User: I have a 65-residue minibinder for the alkyl hydroperoxide reductase AhpD from Corynebacterium kroppenstedtii.

Target sequence: MALDNLKEGLPEYAKDLKLNLGTLSRSTELSEQQLWGTFLATAAATRNDTIISEIAEEASQHLSDEYVNAAYGAASIMAMNNVAYRAKSFLGSDYAQVRMGLRMNIINKSGIDKVDFELMALAVSTINGCHDCTKAHEKTVTSEGLTKEQVFEAVKIAATIQGVAQAIQIEAAR

Starting binder: QVFSVSEAEELLDEIMNGDGKSSDELFRLAMKLFYSLSSDDDDDDDDYDIIESDAYWYAMFYANQ

Folding the sequences together gives this model.
Amino acid sequence: MALDNLKEGLPEYAKDLKLNLGTLSRSTELSEQQLWGTFLATAAATRNDTIISEIAEEASQHLSDEYVNAAYGAASIMAMNNVAYRAKSFLGSDYAQVRMGLRMNIINKSGIDKVDFELMALAVSTINGCHDCTKAHEKTVTSEGLTKEQVFEAVKIAATIQGVAQAIQIEAAR
Amino acid sequence: QVFSVSEAEELLDEIMNGDGKSSDELFRLAMKLFYSLSSDDDDDDDDYDIIESDAYWYAMFYANQ
């Protein structure tokens, strides 16, 4: 499996992250498209070239081209959205009525199941630390029938991927 | 498109205004508007695209109220 190369490259201090990565890659809490789409979107959100390429190699064996494109789209558009929405929150109520005026039509035109795109966007939002975006995406996916357990599986993927990317970055610098 | 640009702006203004509706109702209305404005074309200069995107931003706002 492509994740075998990634896991074998992790140092001893990252053992917990390695084990979490293995467990999550075998999870049945999410559909195959949701699982690997979330792995890919969160890997892209870390901005680490190594984890992106390793996860993409494995994920592309499970995902349609549309889901691969949507995962990259989710990481990219949420990098923008997470900044803009947090900034609006920081600026406070004086800015509540100022229209955002930023295009993010990919959310409607992703080419995949809209709930699956929103789940990827949720996971990316947790990496980028956007409280309000994470809550909004959670409301969207749970109103469409996902359970809190399914939502949190996406969060566990995001958290594990971020930790793995950090370890890779450390090892590349050492 | 189901709405003219003018009609879509009016609906967005109603969502922004909130007039006696709960945050859950406004979230649902904003999401409904967002999905209704979806275009099959890939035109990138359409006023609908901006209204659609703003509807989504208000959906996110009301999800947090």

How does this design sit on the target?

Model: All the structures and outcomes here are computed, and none is measured in an assay. The binder's third helix supplies most of the interface. Its D49, I50, E52, S53 and D54 follow the target stretch from R99 to N108, much of it loop. Farther along, binder Y56, W57 and M60 cover a largely hydrophobic surface that includes target Y85, M100, M104, I107 and A136.

From the binder's second helix, D24 and F27 meet target K139, while F34 rests against target I107 and N108. The first helix reaches target R99.

User: What does D46Y do?

Model: Predicted binding is essentially unchanged. The aspartate, in the binder's third helix, only grazes target R103, whereas tyrosine lies against it. Binder I50 loses its own contact with that arginine, so one contact may simply replace another. The starting sequence remains the working design.

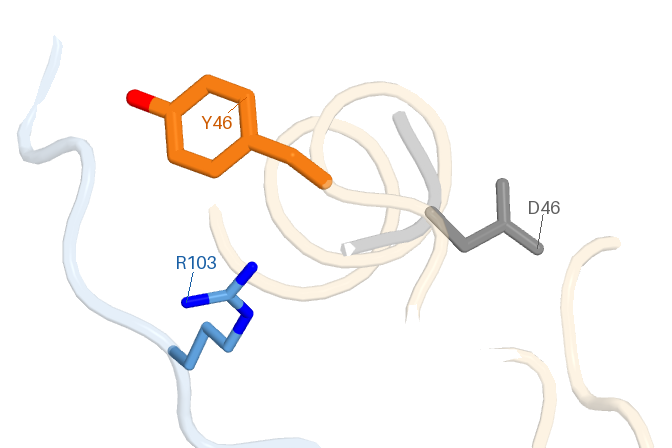
D46Y beside target R103, with the old side chain in gray, the new one in orange and target residues in blue. Here and below, any dashes link polar atoms that lie close in one sampled model; the text follows the consensus of the predictions, so the two can differ.

User: What about I50E+S53W+D54E?

Model: The calculation disfavors this mutant, so it is set aside. In the third helix, position 50 trades contacts with target G101 and R103 for a salt bridge to R99. Tryptophan at 53 spreads over target G101 to R103 but lacks serine's hydrogen bond to the M104 backbone. Position 54 loses its salt bridge to target R99. A bulky ring may suit this loop poorly, but the three substitutions cannot be judged separately.

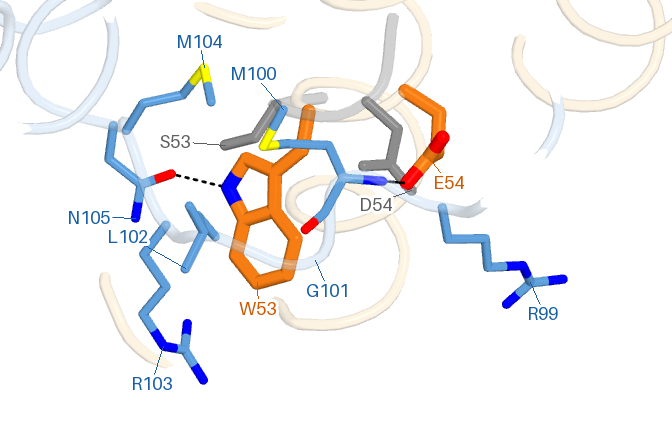
S53W+D54E along target residues R99 to N105.

User: And S38G+D54E+F61Y?

Model: This combination is predicted to boost binding and becomes the working design. Glycine in the binder's loop largely gives up serine's contact with target N108. Glutamate at 54 loses the salt bridge to target R99 but hydrogen-bonds to the backbone of M100 as well as G101. Binder F61 has no steady partner, whereas tyrosine meets target Y85 and A96. Broader coverage by the third helix may help, though this mutant isolates no single cause.

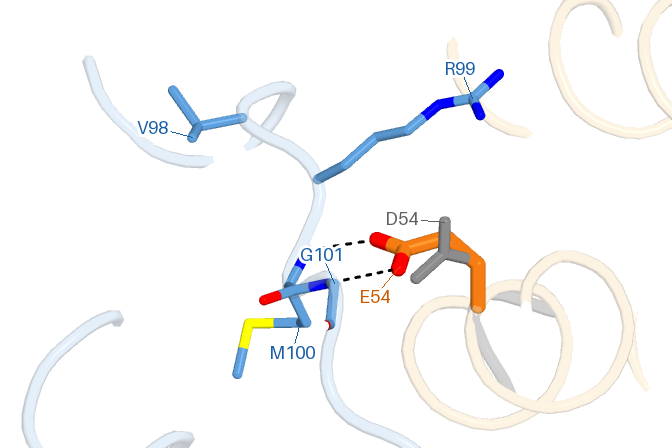
D54E with target V98, R99, M100 and G101.

User: How does D49N fare on that background?

Model: It makes little difference to the calculation and is not kept. Asparagine preserves the contact and backbone hydrogen bond with target N105 but, being neutral, loses the salt bridge to K109. Binder E52 picks up that lysine, which may compensate.

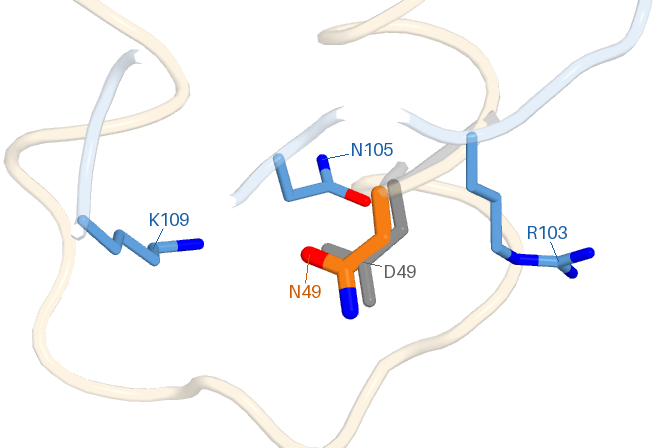
D49N near target R103, N105 and K109.

User: What happens with the reversal E54D?

Model: Predicted binding holds level, and the working design keeps E54. Aspartate regains the salt bridge to target R99 and retains the hydrogen bond to G101, while letting go of M100. Either acid serves, which suggests that the earlier gain comes from S38G, F61Y or both.

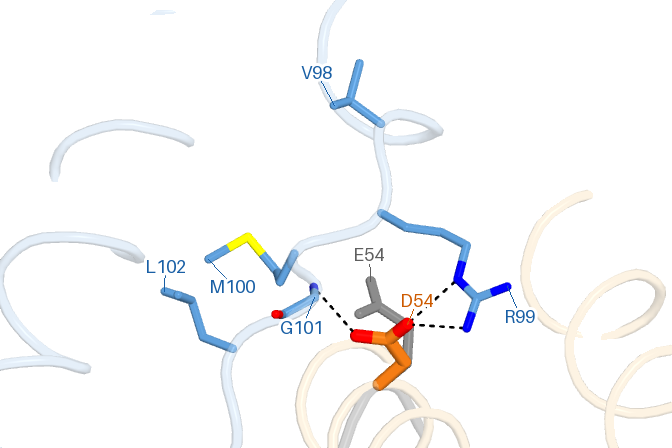
E54D alongside target residues V98 to L102.

User: What does W57V do?

Model: The calculation has no real preference, so W57 stays. The tryptophan touches target N81, A84, Y85, M100 and L102 and hydrogen-bonds to the L102 backbone. The much smaller valine sits against target M100 and M104, with a backbone hydrogen bond to Y85. Hydrophobic contact with the methionines may be enough here.

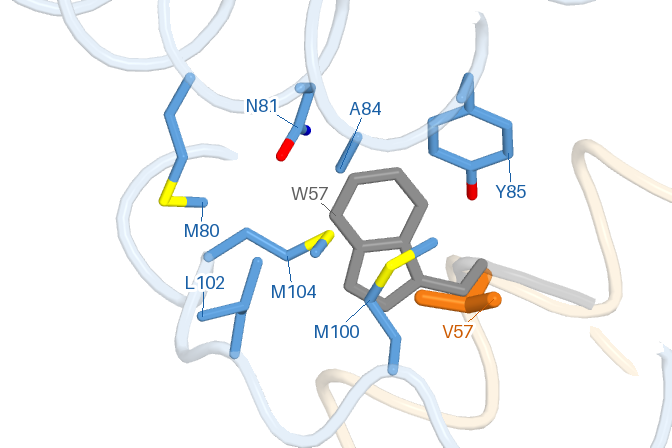
W57V among target N81, A84, Y85, M100, L102 and M104.

User: How about E54Q+W57F+Y61L?

Model: This mutant is predicted to diminish binding sharply and is dropped. Glutamine at 54 holds target M100 but loses R99 and G101. Phenylalanine at 57 lacks the indole NH, and the hydrogen bond to target L102 disappears. Leucine at 61 loses target A96 and the backbone hydrogen bond to Y85. Both new hydrophobic residues now touch target K88. Several losses along one helix may add up, but no substitution can be blamed alone.

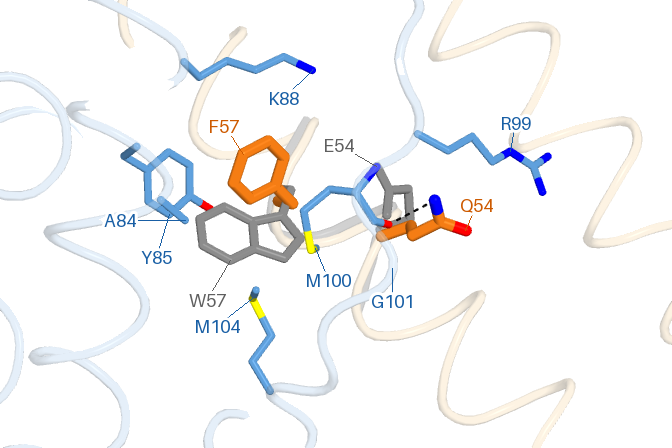
E54Q+W57F with target Y85, K88, R99, M100 and G101.

User: And M16E?

Model: It comes out about even in the prediction and is not carried forward. Methionine, in the first helix, leans on target R99 and makes a backbone hydrogen bond to Q97. Glutamate replaces these with a salt bridge to target R99, apparently a fair exchange.

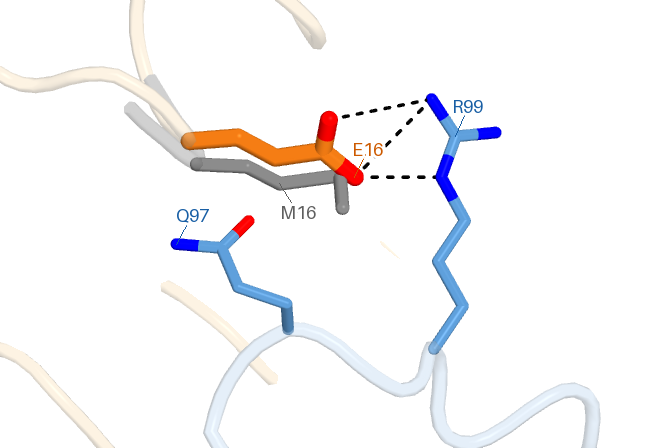
M16E beside target Q97 and R99.

User: What is the effect of W57Y?

Model: Tyrosine is disfavored by the calculation, so tryptophan remains. The new ring keeps target Y85 and M100, loses N81, A84 and L102, and hydrogen-bonds to K88. Since valine is tolerated, smaller size alone cannot explain this. Perhaps the polar hydroxyl draws the ring toward the lysine and away from the hydrophobic patch.

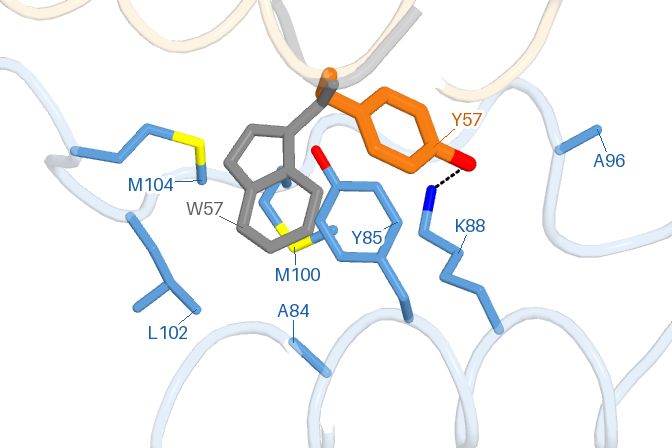
W57Y among target A84, Y85, K88, M100 and L102.

User: What about E52R?

Model: Reversing this charge is predicted to diminish binding, and the substitution is left out. Glutamate, in the third helix, hydrogen-bonds to target N105 and N108. Arginine keeps only the first of those bonds and brings a positive charge close to target K109, which also loses its salt bridge with binder D49. Repulsion is a plausible cause.

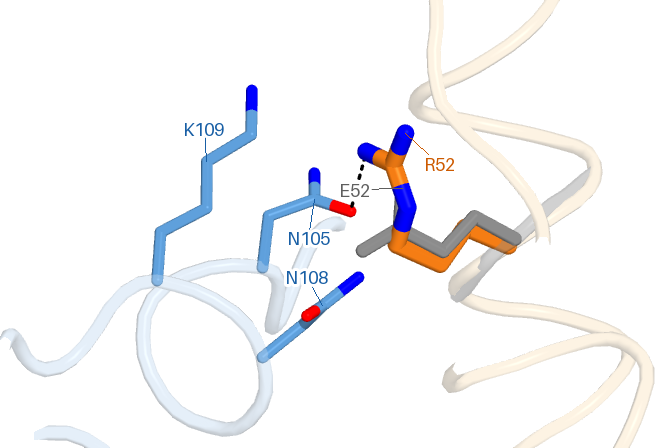
E52R with target N105, N108 and K109.

User: How does D46E compare?

Model: Computed binding hardly moves, so D46 is retained. In the working design this aspartate forms a salt bridge with target R103, and glutamate does the same. The flexible arginine probably accommodates either length.

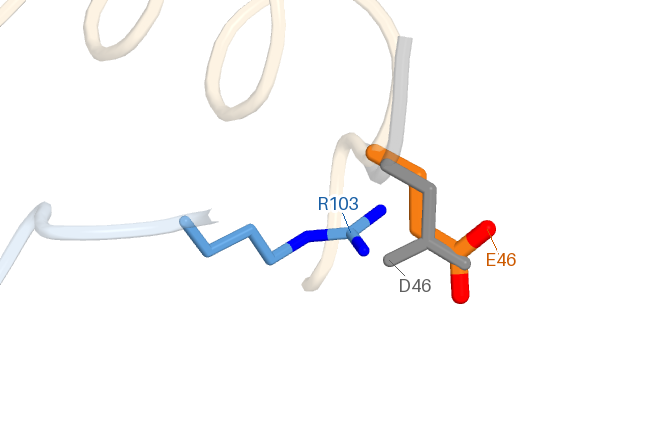
D46E next to target R103.

User: And G38H?

Model: The calculation probably disfavors it, though with some doubt, and glycine stays. Glycine just brushes target N108, and histidine finds no steady partner. Contacts shift elsewhere, with binder S39 gaining target K109 and binder M16 losing target R99, but they give no clear explanation.

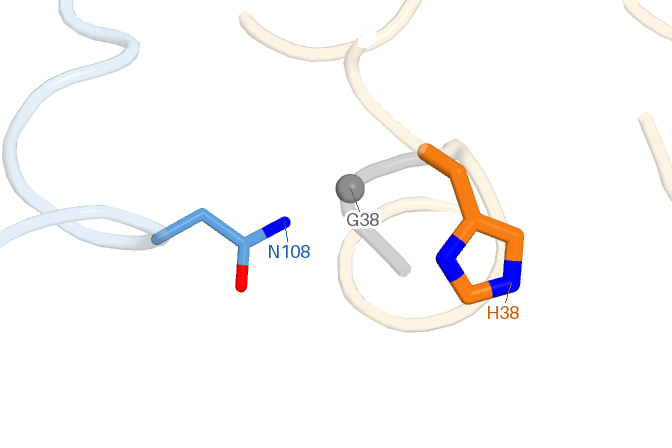
G38H near target N108.

User: What does V5L+I50L+Y58F do?

Model: Together they leave predicted binding where it is, and none is adopted. Binder position 5 has no lasting target contact with either side chain. Leucine at 50 sits more fully against target R103, while removing the hydroxyl at 58 costs a hydrogen bond to the target A96 backbone. These effects may be small or may cancel.

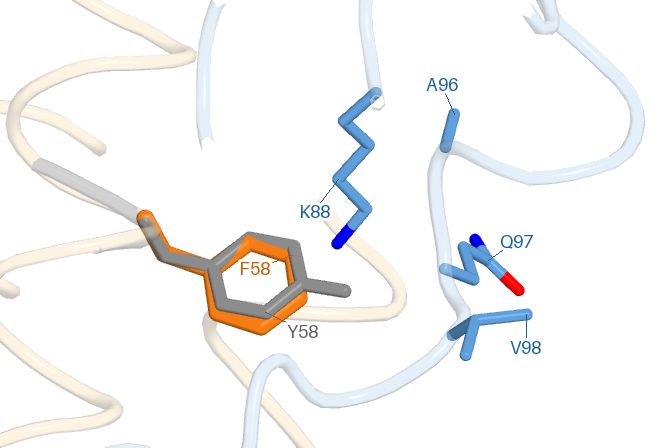
Y58F with target K88, A96, Q97 and V98.

User: How about M60V?

Model: It is neither favored nor disfavored by the calculation, so methionine stays. Valine still touches target Y85 and A136 but loses C133 and the backbone hydrogen bond to Y85. Methionine's longer reach seems dispensable at this end of the third helix.

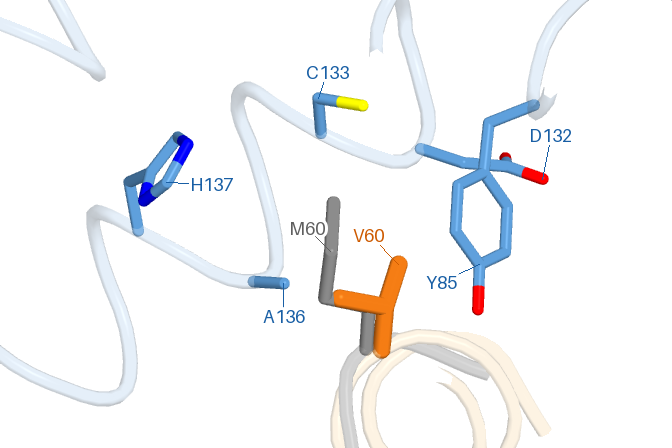
M60V facing target Y85, C133 and A136.

User: What happens with F27W?

Model: The calculation favors it, and it joins the working design. Both rings extend from the second helix to lie against target K139. Elsewhere, binder Y56 settles against target H137, while binder M16 and Y61 lose some contacts. The larger indole may cover the lysine's hydrocarbon stem better, although its partner is unchanged and the contacts do not establish this.

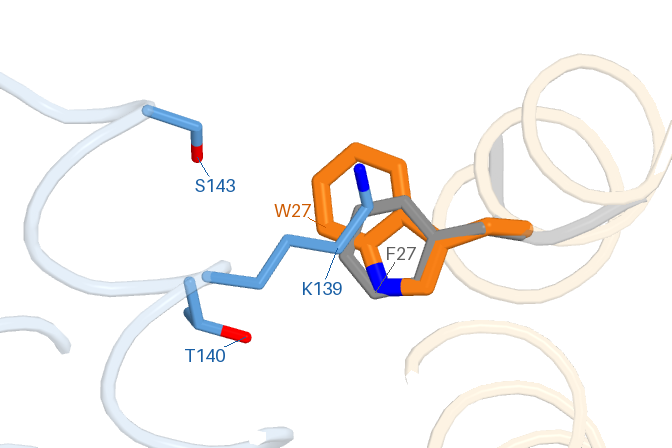
F27W beside target K139, T140 and S143.

User: And F34V?

Model: This substitution is predicted to diminish binding, so F34 stays. Phenylalanine, in the second helix, touches target I107 and N108. Valine keeps the contact and backbone hydrogen bond with target N108 but no longer reaches I107. Binder E52 also leaves target N105 and N108 for K109. The lost hydrophobic contact with the isoleucine is a likely cost.

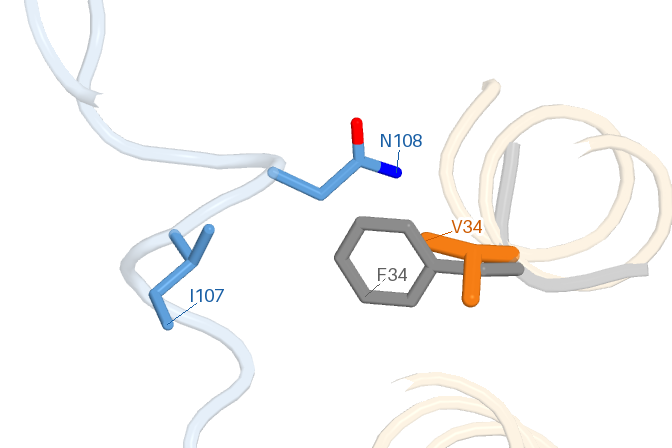
F34V with target I107 and N108.

User: What does E52I do?

Model: Isoleucine is predicted to boost binding and enters the working design. It gives up glutamate's hydrogen bonds to target N105 and N108 and only skims those residues. The second helix gains contacts, however: binder M31, F34 and Y35 meet target T140, M104 and N108, respectively. Removing a charge that is costly to bury may let that helix settle closer. This would also fit E52R, which leaves a long, charged side chain in place.

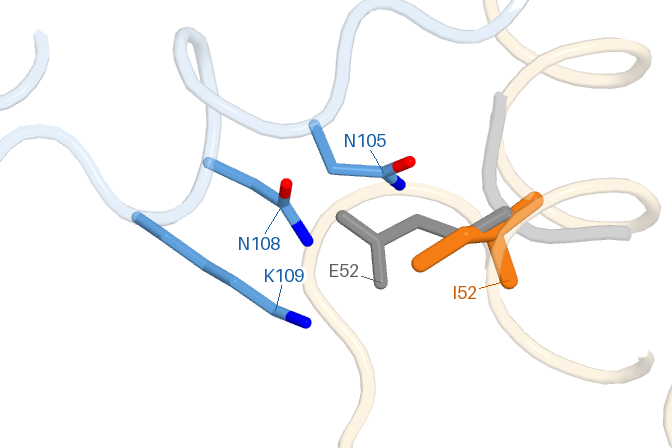
E52I near target N105, N108 and K109.

User: Which design comes out best overall?

Model: The one carrying F27W+S38G+E52I+D54E+F61Y. The calculation favors it over the start by a large margin, and its interface is modelled with confidence.

Its sequence: QVFSVSEAEELLDEIMNGDGKSSDELWRLAMKLFYSLGSDDDDDDDDYDIIISEAYWYAMYYANQ

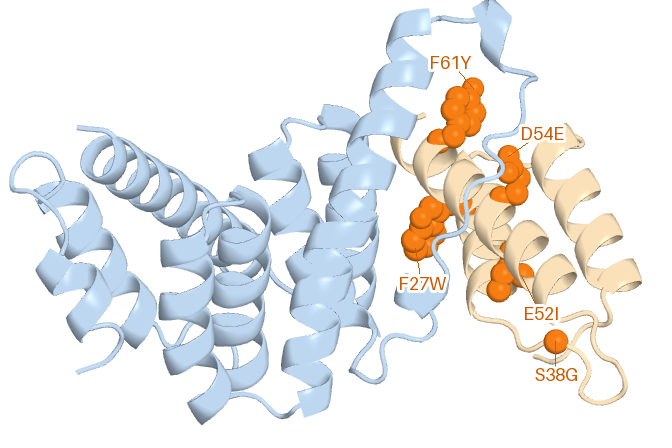
The whole final complex, with the target in pale blue, the binder in pale orange and side chains that differ from the start as orange spheres.

User: What does this target want from a binder?

Model: The predictions favor a hydrophobic center with polar contacts along the target's loop. Binder Y56, W57 and M60 cover target Y85, M100, M104, I107 and A136, with valine tolerated at either 57 or 60. On the second helix, large aromatics are preferred: tryptophan at 27 against target K139, and phenylalanine at 34 against target I107. At binder position 52, isoleucine is favored over either charged residue tried, despite their hydrogen bonds.

Along the loop, binder S53 and either acid at 54 hydrogen-bond to the target backbone. Binder G38 and Y61 belong to a favored combination, though their separate contributions are unresolved. Binder positions 16, 46 and 49 accept the alternatives tried with little predicted effect.

In the binder, the calculations argue against arginine at 52 near target K109, shrinking 34 to valine, tyrosine at 57 and probably histidine at 38. They also disfavor I50E+S53W+D54E and, strongly, E54Q+W57F+Y61L, both of which give up hydrogen bonds to the backbone of the target's loop.